The target is a bacterial ATPase of the AAA family, and the sequence used here may be a single domain of it. The binding site is a patch of helices and loops with an adjoining strand, where arginines and lysines lie among hydrophobic side chains. The binder is a nanobody of 123 residues. All structures and effects on binding are computed, and none has been tested by experiment.

Target sequence: MEQLQYQLKSIRLSAMAAALPTRAQEANANELPHLEFLALLLQDELDTRKERLLQRRLKAAGFPEYKTLEGFDFSFNPALNKRHILELASGSFIYQARSVLLVGPPGVGKTHLAIALGISAIHTGYTVLYRSVFDLVEDMAEAHLLGQRRQLIKKLIKPDLLIIDEFGMKNLSANAAEDLLEVFHRRYHHGANMVATNRPIEDWGKILSDNAAASAILDRLLEEAHLVKIPGRSYRLKQVVKEQKEGKNTGKSNTKSLK

Starting nanobody: QVQLQESGGGLVQAGDSLRLSCAASGRTISDYAMGWFRQAPGKEREFVAASSLNTKYADSVKGRFTISRNNAKNTVYLQMNSLKPEDTAVYYCVADPDNDGGIRRTDVVYDYWGQGTQVTVSS

Predicted starting complex, target first:
Amino acid sequence: MEQLQYQLKSIRLSAMAAALPTRAQEANANELPHLEFLALLLQDELDTRKERLLQRRLKAAGFPEYKTLEGFDFSFNPALNKRHILELASGSFIYQARSVLLVGPPGVGKTHLAIALGISAIHTGYTVLYRSVFDLVEDMAEAHLLGQRRQLIKKLIKPDLLIIDEFGMKNLSANAAEDLLEVFHRRYHHGANMVATNRPIEDWGKILSDNAAASAILDRLLEEAHLVKIPGRSYRLKQVVKEQKEGKNTGKSNTKSLK
Amino acid sequence: QVQLQESGGGLVQAGDSLRLSCAASGRTISDYAMGWFRQAPGKEREFVAASSLNTKYADSVKGRFTISRNNAKNTVYLQMNSLKPEDTAVYYCVADPDNDGGIRRTDVVYDYWGQGTQVTVSS
Repeated sequence: MEQLQYQLKSIRLSAMAAALPTRAQEANANELPHLEFLALLLQDELDTRKERLLQRRLKAAGFPEYKTLEGFDFSFNPALNKRHILELASGSFIYQARSVLLVGPPGVGKTHLAIALGISAIHTGYTVLYRSVFDLVEDMAEAHLLGQRRQLIKKLIKPDLLIIDEFGMKNLSANAAEDLLEVFHRRYHHGANMVATNRPIEDWGKILSDNAAASAILDRLLEEAHLVKIPGRSYRLKQVVKEQKEGKNTGKSNTKSLK
Repeated sequence: QVQLQESGGGLVQAGDSLRLSCAASGRTISDYAMGWFRQAPGKEREFVAASSLNTKYADSVKGRFTISRNNAKNTVYLQMNSLKPEDTAVYYCVADPDNDGGIRRTDVVYDYWGQGTQVTVSS
């Protein structure tokens, strides 16, 4: 038994080695045919590898929290097209290398939905990387300092789904915008993107660049994108209108209204 | 440090079949993401097929080409059926040791490249 477990571990069948004592006792007790016993051992290894791969992909994705579609309250956002969201959860857009744009005001569940769809993509068998725009700015500054820009760009190109959250919440340097445009260019037709933002699509040229090359990259990205508008305006607008009727003066936000 | 060597290219007629081989040395490829790219004269390199935990094909070759491997021989294959003149290209075998099961459709993620083998399909 121990020698066989050692041999199995030496050829990277550690889950089979761990299951072997229990499976051998079951096979003897139930008088299983040898091929049936082997099939059960192989399935134990395959199931364990699948679980380990899922955990590796979840860790590598870099989600700030664990959020699922099952945990998403669609009744909080009744204007959301639930059928469309569940269709996106199937992952067909990832296979097609198409993009998803989550557009809406702050606090309406964009981050929850982005994470939930990313986790669903991992369970479907895709790789995912999640980065906020704040993380990207720090990553790019660090990569520039260490001379590692190519490695960072490769890391952003490699996943089947790249999720960029809070897009437009922080200004990009010219170098960071150029690097992100290169990432979008290299991913066109090869990888899917998900961008969560409170900025209207018309503003994206300002966020990234005003030149013609940037406009061409953005046009290709946007023409093939699934647009998901996440309204929250009615609840917040009702509160603002109610406070204004009661004579309260609240400081105006300089933030542009979501469209 | 894996080294990749393609073979099996040549001149064939439209409608013929051809099997490309990619022998790997230096490392076993059982845990690698493996793939094929091609480049026609004057064109950009394009994705053909990838074998990771999933198999993916370019739309232009789907149903005609099959990627497979024999881990015991440390070799990857591309079976090309119903060849067309537009399949004429240099075909490159590629490898990525970080096999996270992703699709691997873009050339910049593969660290190891073979020298390529010429496939020419005449009318």

Residues are numbered sequentially along each chain, with no antibody numbering scheme. The starting nanobody meets the target mainly through CDR3, which includes binder positions 96 to 111. From CDR2, binder Leu53 rests on a target leucine that happens to share its number, and binder Lys56 rests on target Tyr95. Each mutant is made from the best design so far, called the parent, and compared with it. Edits always refer to binder residues.

Leu53Ser + Gly102Met changes the CDR2 leucine that lies against target Leu53, along with a CDR3 glycine that only grazes target Arg57, Thr127 and Asp160. The resulting nanobody is predicted to be a much looser binder than the parent, which stays in place. The mutant has no reliable placement on the target, so its contacts cannot be read. Serine may give up a useful hydrophobic contact, or methionine may crowd a turn that needs glycine's flexibility, but the pair does not separate these possibilities.

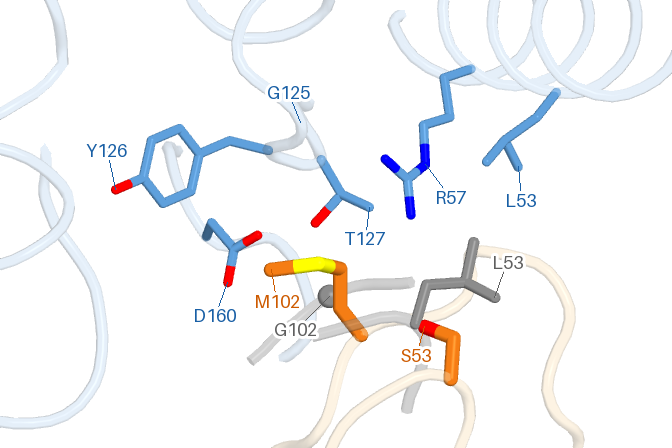
Leu53Ser + Gly102Met near target Leu53, Arg57, Thr127 and Asp160, with old side chains in gray, new ones in orange and target residues in blue. These views use one predicted model apiece and draw its polar contacts as dashes; a bond that most other predictions lack is treated as absent in the text.

Arg104Tyr replaces a CDR3 arginine that lies against target Lys158, putting positive charge beside positive charge. Predicted engagement of the target wanes sharply, and the edit is dropped. No dependable bound arrangement emerges. Removing a repulsion would ordinarily help, so the arginine may do something else that matters more, such as supporting the shape of the loop.

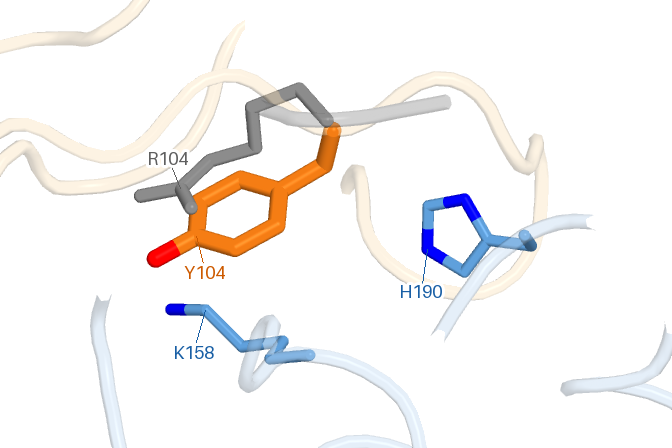
Arg104Tyr with target Lys158 and His190.

Asp98Glu lengthens a CDR3 acid that forms a salt bridge with target Lys158. Predicted binding after this edit is about the same, and the parent keeps its aspartate. Glutamate makes the same salt bridge. The long, flexible lysine can probably reach a carboxylate at either distance.

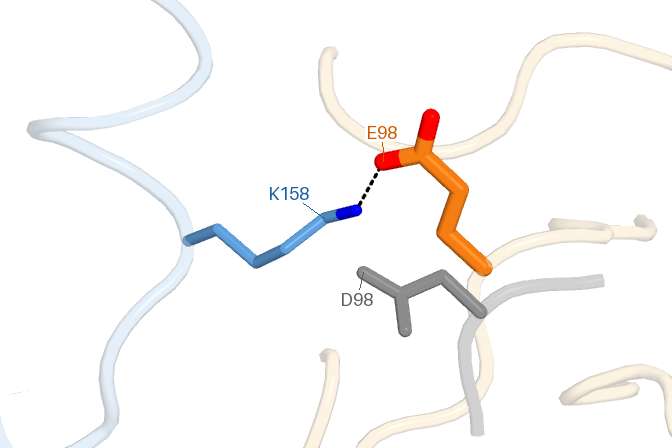
Asp98Glu with target Lys158.

Logged Asp100Pro + Asp111Arg. In the parent, binder Asp100 touches target Thr127 and hydrogen bonds through its backbone to target Arg57, while binder Asp111 pairs with target Lys154. Predicted affinity is far worse, and neither edit is kept. The model cannot place this mutant with confidence. Proline restricts the backbone and arginine turns an attraction to Lys154 into a likely repulsion, so either could be responsible.

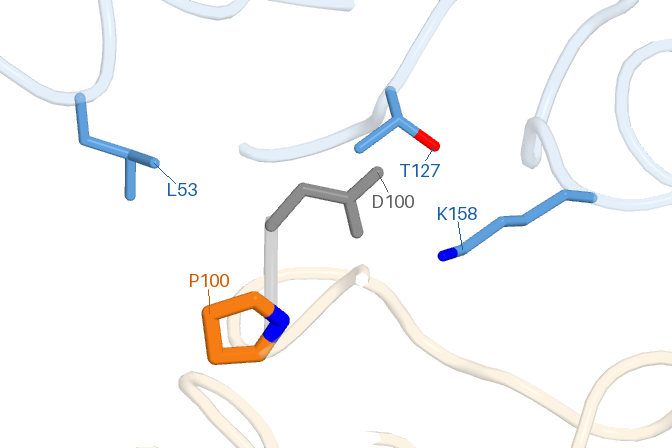
Asp100Pro, laid onto the parent's pose, with target Leu53, Thr127 and Lys158.

Leu53Pro + Asp111Glu alters the binder's contact with target Leu53 and its salt bridge to target Lys154. When these edits are introduced, the modeled complex is weaker, and the parent stands. Neither new residue holds a consistent contact with the target. Proline may lack leucine's reach or reshape CDR2, and glutamate retains the charge without retaining the salt bridge. How the loss divides between them is unknown.

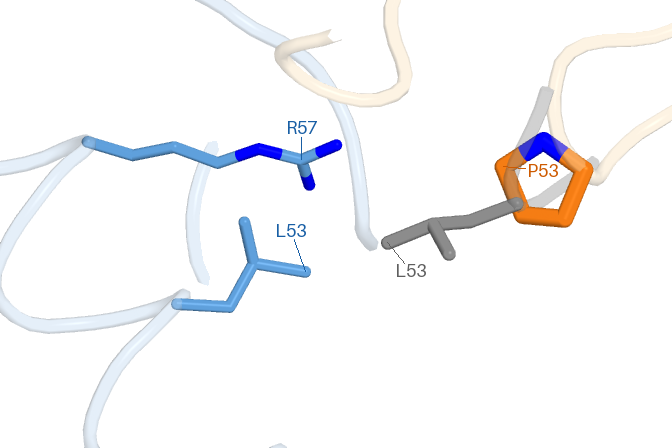
Leu53Pro with target Leu53 and Arg57.

Arg104Trp puts a large aromatic ring in place of the arginine beside target Lys158. The mutant is predicted to bind far more loosely than the parent and is set aside. As with tyrosine, its position on the target is uncertain. An aromatic face can interact favorably with a lysine, but neither ring appears to supply what arginine provides here.

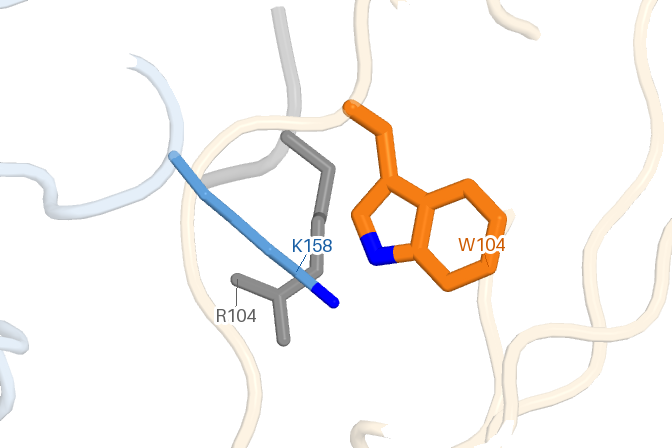
Arg104Trp with target Lys158.

Leu53Val + Arg104Ile shortens the side chain that touches target Leu53 and makes the neighbor of target Lys158 branched and hydrophobic. Modeled engagement falls steeply, so the parent is unchanged. There is no trustworthy complex to inspect. Losing Arg104 could be enough, judging by the aromatic replacements, but the valine's effect is not isolated.

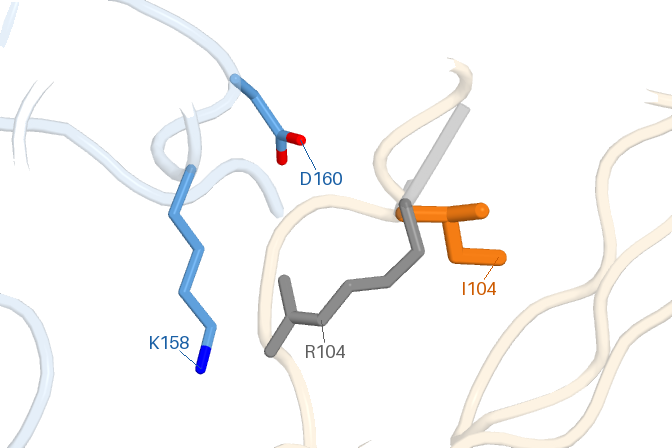
Arg104Ile, laid onto the parent's pose, with target Lys158 and Asp160.

Ile103His + Val108Ile changes two hydrophobic CDR3 residues. Binder Ile103 lies against target Tyr126 and Asp160, with a backbone hydrogen bond to the latter, and binder Val108 touches target Ile157 and Arg186. Binding after these edits is predicted to be weaker, and both are discarded. His103 keeps the bond to Asp160, settles against target Ile157 and Lys158, and hydrogen bonds to their backbones. Ile108 touches only Arg186. Elsewhere, binder Asp100 leaves target Thr127, binder Gly101 loses its backbone bond to target Arg57, and binder Arg105 loses its bond to the backbone of target Tyr95. The loop seems to shift, and the new hydrogen bonds apparently do not repay the cost.

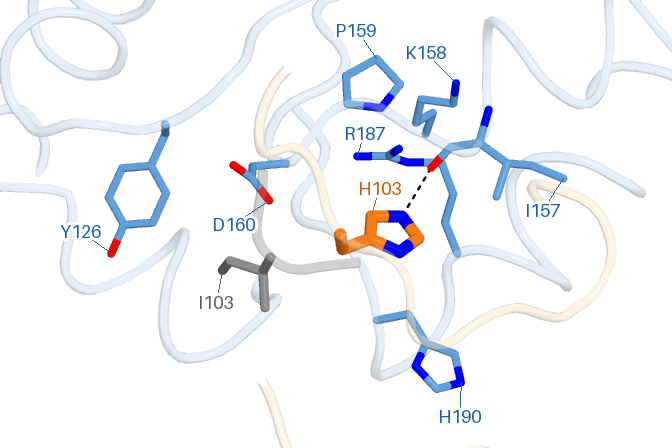
Ile103His with target Tyr126, Ile157, Lys158 and Asp160.

Logged Arg105Tyr. This CDR3 arginine hydrogen bonds to the backbones of target Ile94, Tyr95 and His190, and also rests on His190. Predicted affinity is greatly improved, and the mutant becomes the parent. Tyr105 stays against His190 but makes none of those hydrogen bonds. Binder Asp96 gains a salt bridge to target Lys154, while binder Asp100 gains one to target Arg56 and touches target Leu53. The contacts of Asp100 with target Thr127, Gly101 with target Arg57, and Ile103 with target Tyr126 disappear. A neutral residue here probably suits the basic surface better, and giving up the arginine's bonds may free the loop to bring its acids closer to their partners.

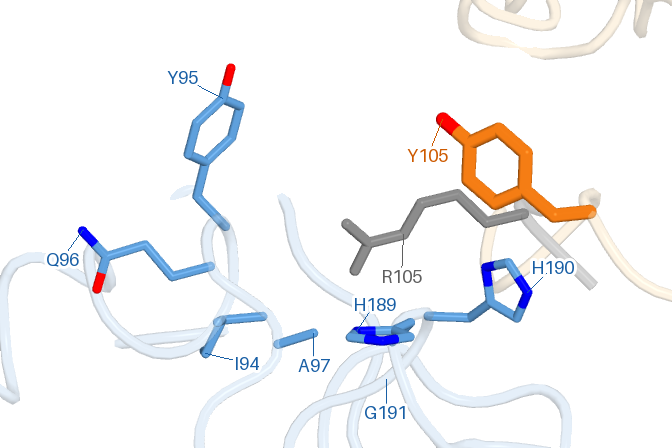
Arg105Tyr with target Ile94, Tyr95 and His190.

Thr106Val swaps a hydroxyl for a methyl on a residue that, in the new parent, only brushes target Ile157 and Arg186. With this edit the computed complex is tighter, and it is carried forward alongside Tyr105. Val106 rests against target His190. Valine has nearly the same shape as threonine, so the likely benefit is a nonpolar surface that fits here without burying a hydroxyl.

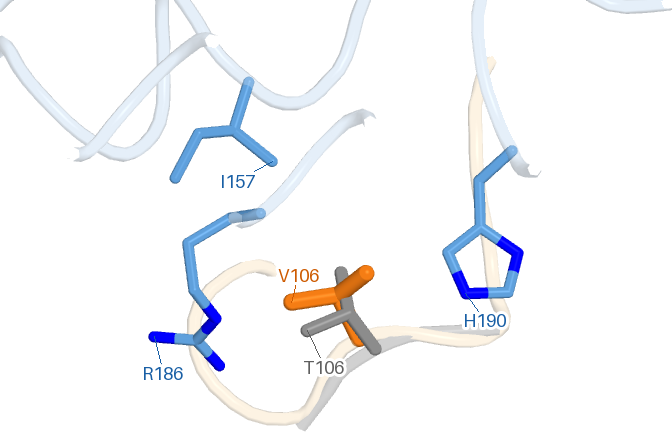
Thr106Val with target Ile157, Arg186 and His190.

Asp100Glu extends an acid that now touches target Leu53 and Arg56, forms a salt bridge with Arg56, and hydrogen bonds through its backbone to target Arg57. The result is predicted to be a looser binder than the parent, so aspartate stays. Glu100 makes all the same contacts, which leaves the loss unexplained. One possibility is that the longer side chain gives up more freedom to hold the same position.

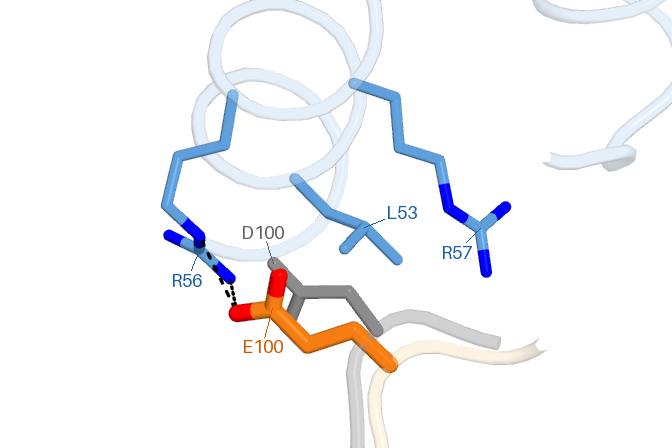
Asp100Glu with target Leu53, Arg56 and Arg57.

Ile103Leu moves the branch point of a side chain that now lies against target Lys158, Pro159, His190 and Gly191, at a residue whose backbone hydrogen bonds to that of Lys158. Predicted engagement declines, and the edit is not kept. Leu103 preserves these contacts and also reaches target Asp160, so no lost contact accounts for the result. Isoleucine, branched next to the backbone, may fit the space or steady the loop better.

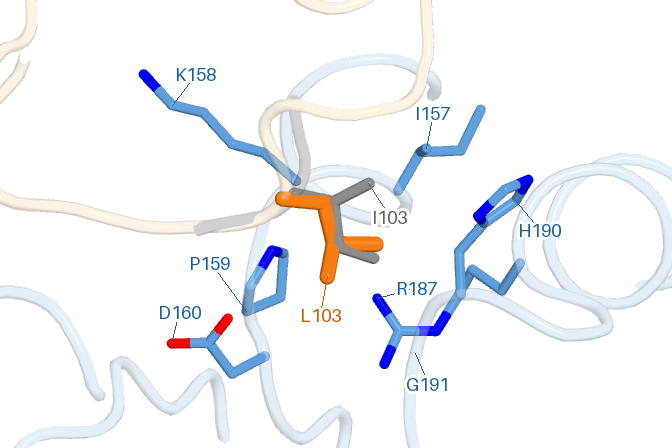
Ile103Leu with target Lys158, Pro159, Asp160, His190 and Gly191.

Asp98Gln + Asp100Trp removes two negative charges. Binder Asp98 holds target Lys158 through a salt bridge and a backbone hydrogen bond, and binder Asp100 pairs with target Arg56 beside Leu53 and Arg57. Binding is computed to be much weaker after these edits, and the parent remains. Gln98 still hydrogen bonds to Lys158. Trp100 spreads over target Arg56, Arg57, Ala60 and Thr127 and keeps the backbone bond to Arg57. The salt bridges are gone, however, which suggests that neutral contacts are a poor substitute for charge on this surface, although neither edit is tested alone.

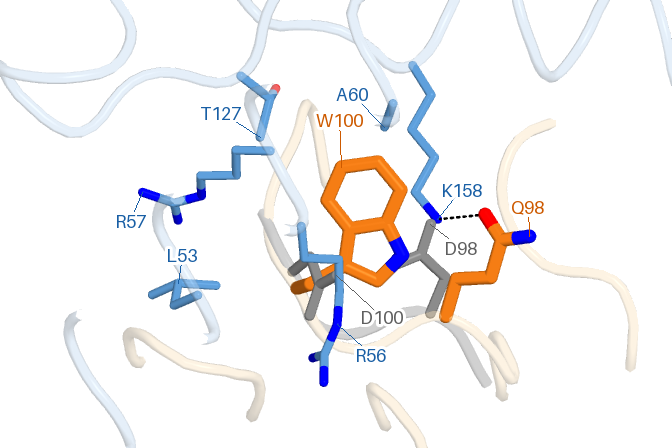
Asp98Gln + Asp100Trp with target Arg56, Arg57, Ala60, Thr127 and Lys158.

Logged Gly101Asp + Tyr105Gln. Binder Gly101 makes only glancing contact with target Arg57, Thr127 and Lys158, and binder Tyr105 rests on target His190. Predicted affinity is improved, and both edits join Val106 in the new parent. Asp101 forms a salt bridge with Arg57, and Gln105 stays against His190. Binder Asp100 leaves target Leu53 and Arg56 to pair with Arg57 too. Binder Ile103 reaches target Arg187 and binder Asp111 gains a salt bridge to target Arg150, while binder Asp98 loses its backbone bond to Lys158. The added acid is a plausible source of the gain, but it cannot be credited separately from the glutamine. Position 105 evidently does not require a ring.

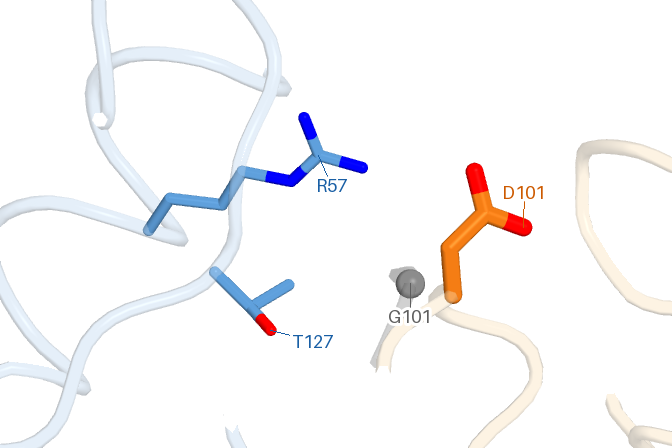
Gly101Asp with target Arg57 and Thr127.

Arg104Asp reverses the charge of the binder residue that still sits close to target Lys158. When it is introduced, the predicted complex is far weaker, and the edit is rejected. The mutant finds no convincing position on the target, even though an acid might be expected to pair with the lysine. Aromatic, branched and acidic replacements all fare badly here, which points to a role for arginine in organizing the loop, though its target contacts do not show one.

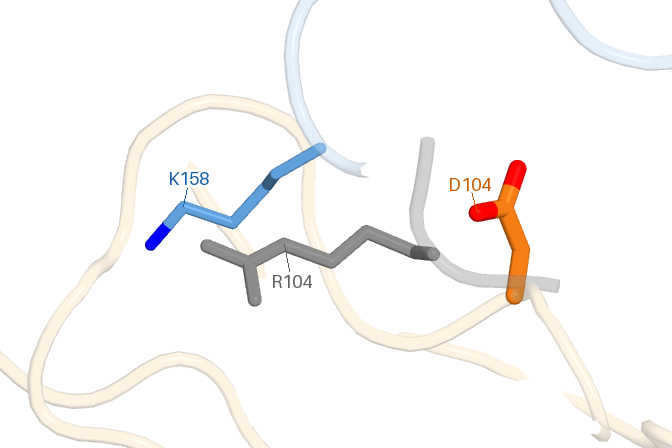
Arg104Asp, laid onto the parent's pose, with target Lys158.

The best design overall carries Gly101Asp + Arg105Gln + Thr106Val relative to the start. It is predicted to bind far better than the starting nanobody, and its interface is modeled with confidence.

Final nanobody: QVQLQESGGGLVQAGDSLRLSCAASGRTISDYAMGWFRQAPGKEREFVAASSLNTKYADSVKGRFTISRNNAKNTVYLQMNSLKPEDTAVYYCVADPDNDDGIRQVDVVYDYWGQGTQVTVSS

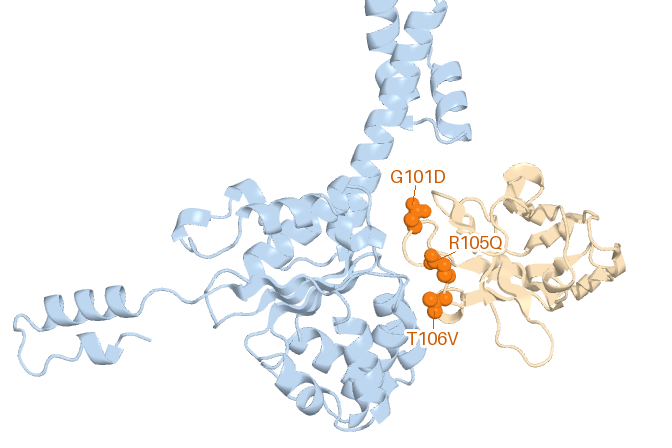
The whole final complex, with the target in pale blue, the binder in pale orange and the side chains that differ from the start as orange spheres.

Against this target, the predictions favor an acidic CDR3 that matches the site's arginines and lysines. In the final model, binder Asp96 pairs with target Lys154 and Lys158, Asp98 with Lys158, Asp100 and Asp101 with Arg57, Asp107 with Arg186, and Asp111 with Arg150 and Lys154. Binder Asp31 in CDR1 adds a salt bridge to target Arg12. Glutamate is tolerated at position 98, but aspartate is preferred at 100.

Among these charges, the models favor compact, branched hydrophobic side chains. Binder Ile103 fits against target Lys158, Pro159, Arg187, His190 and Gly191, while binder Val106 and Val109 cover target Ile157. Binder position 105 does best with a neutral side chain against target His190, such as glutamine or tyrosine. Binder Leu53 appears worth keeping against target Leu53, although it is only ever changed alongside another edit.

The predictions argue against stripping acids from the loop, swapping Ile103 even for leucine, and replacing binder Arg104, however unfavorable its charge looks beside target Lys158. Mutants with proline at binder position 53 or 100 also fare poorly, though the proline is never the only edit.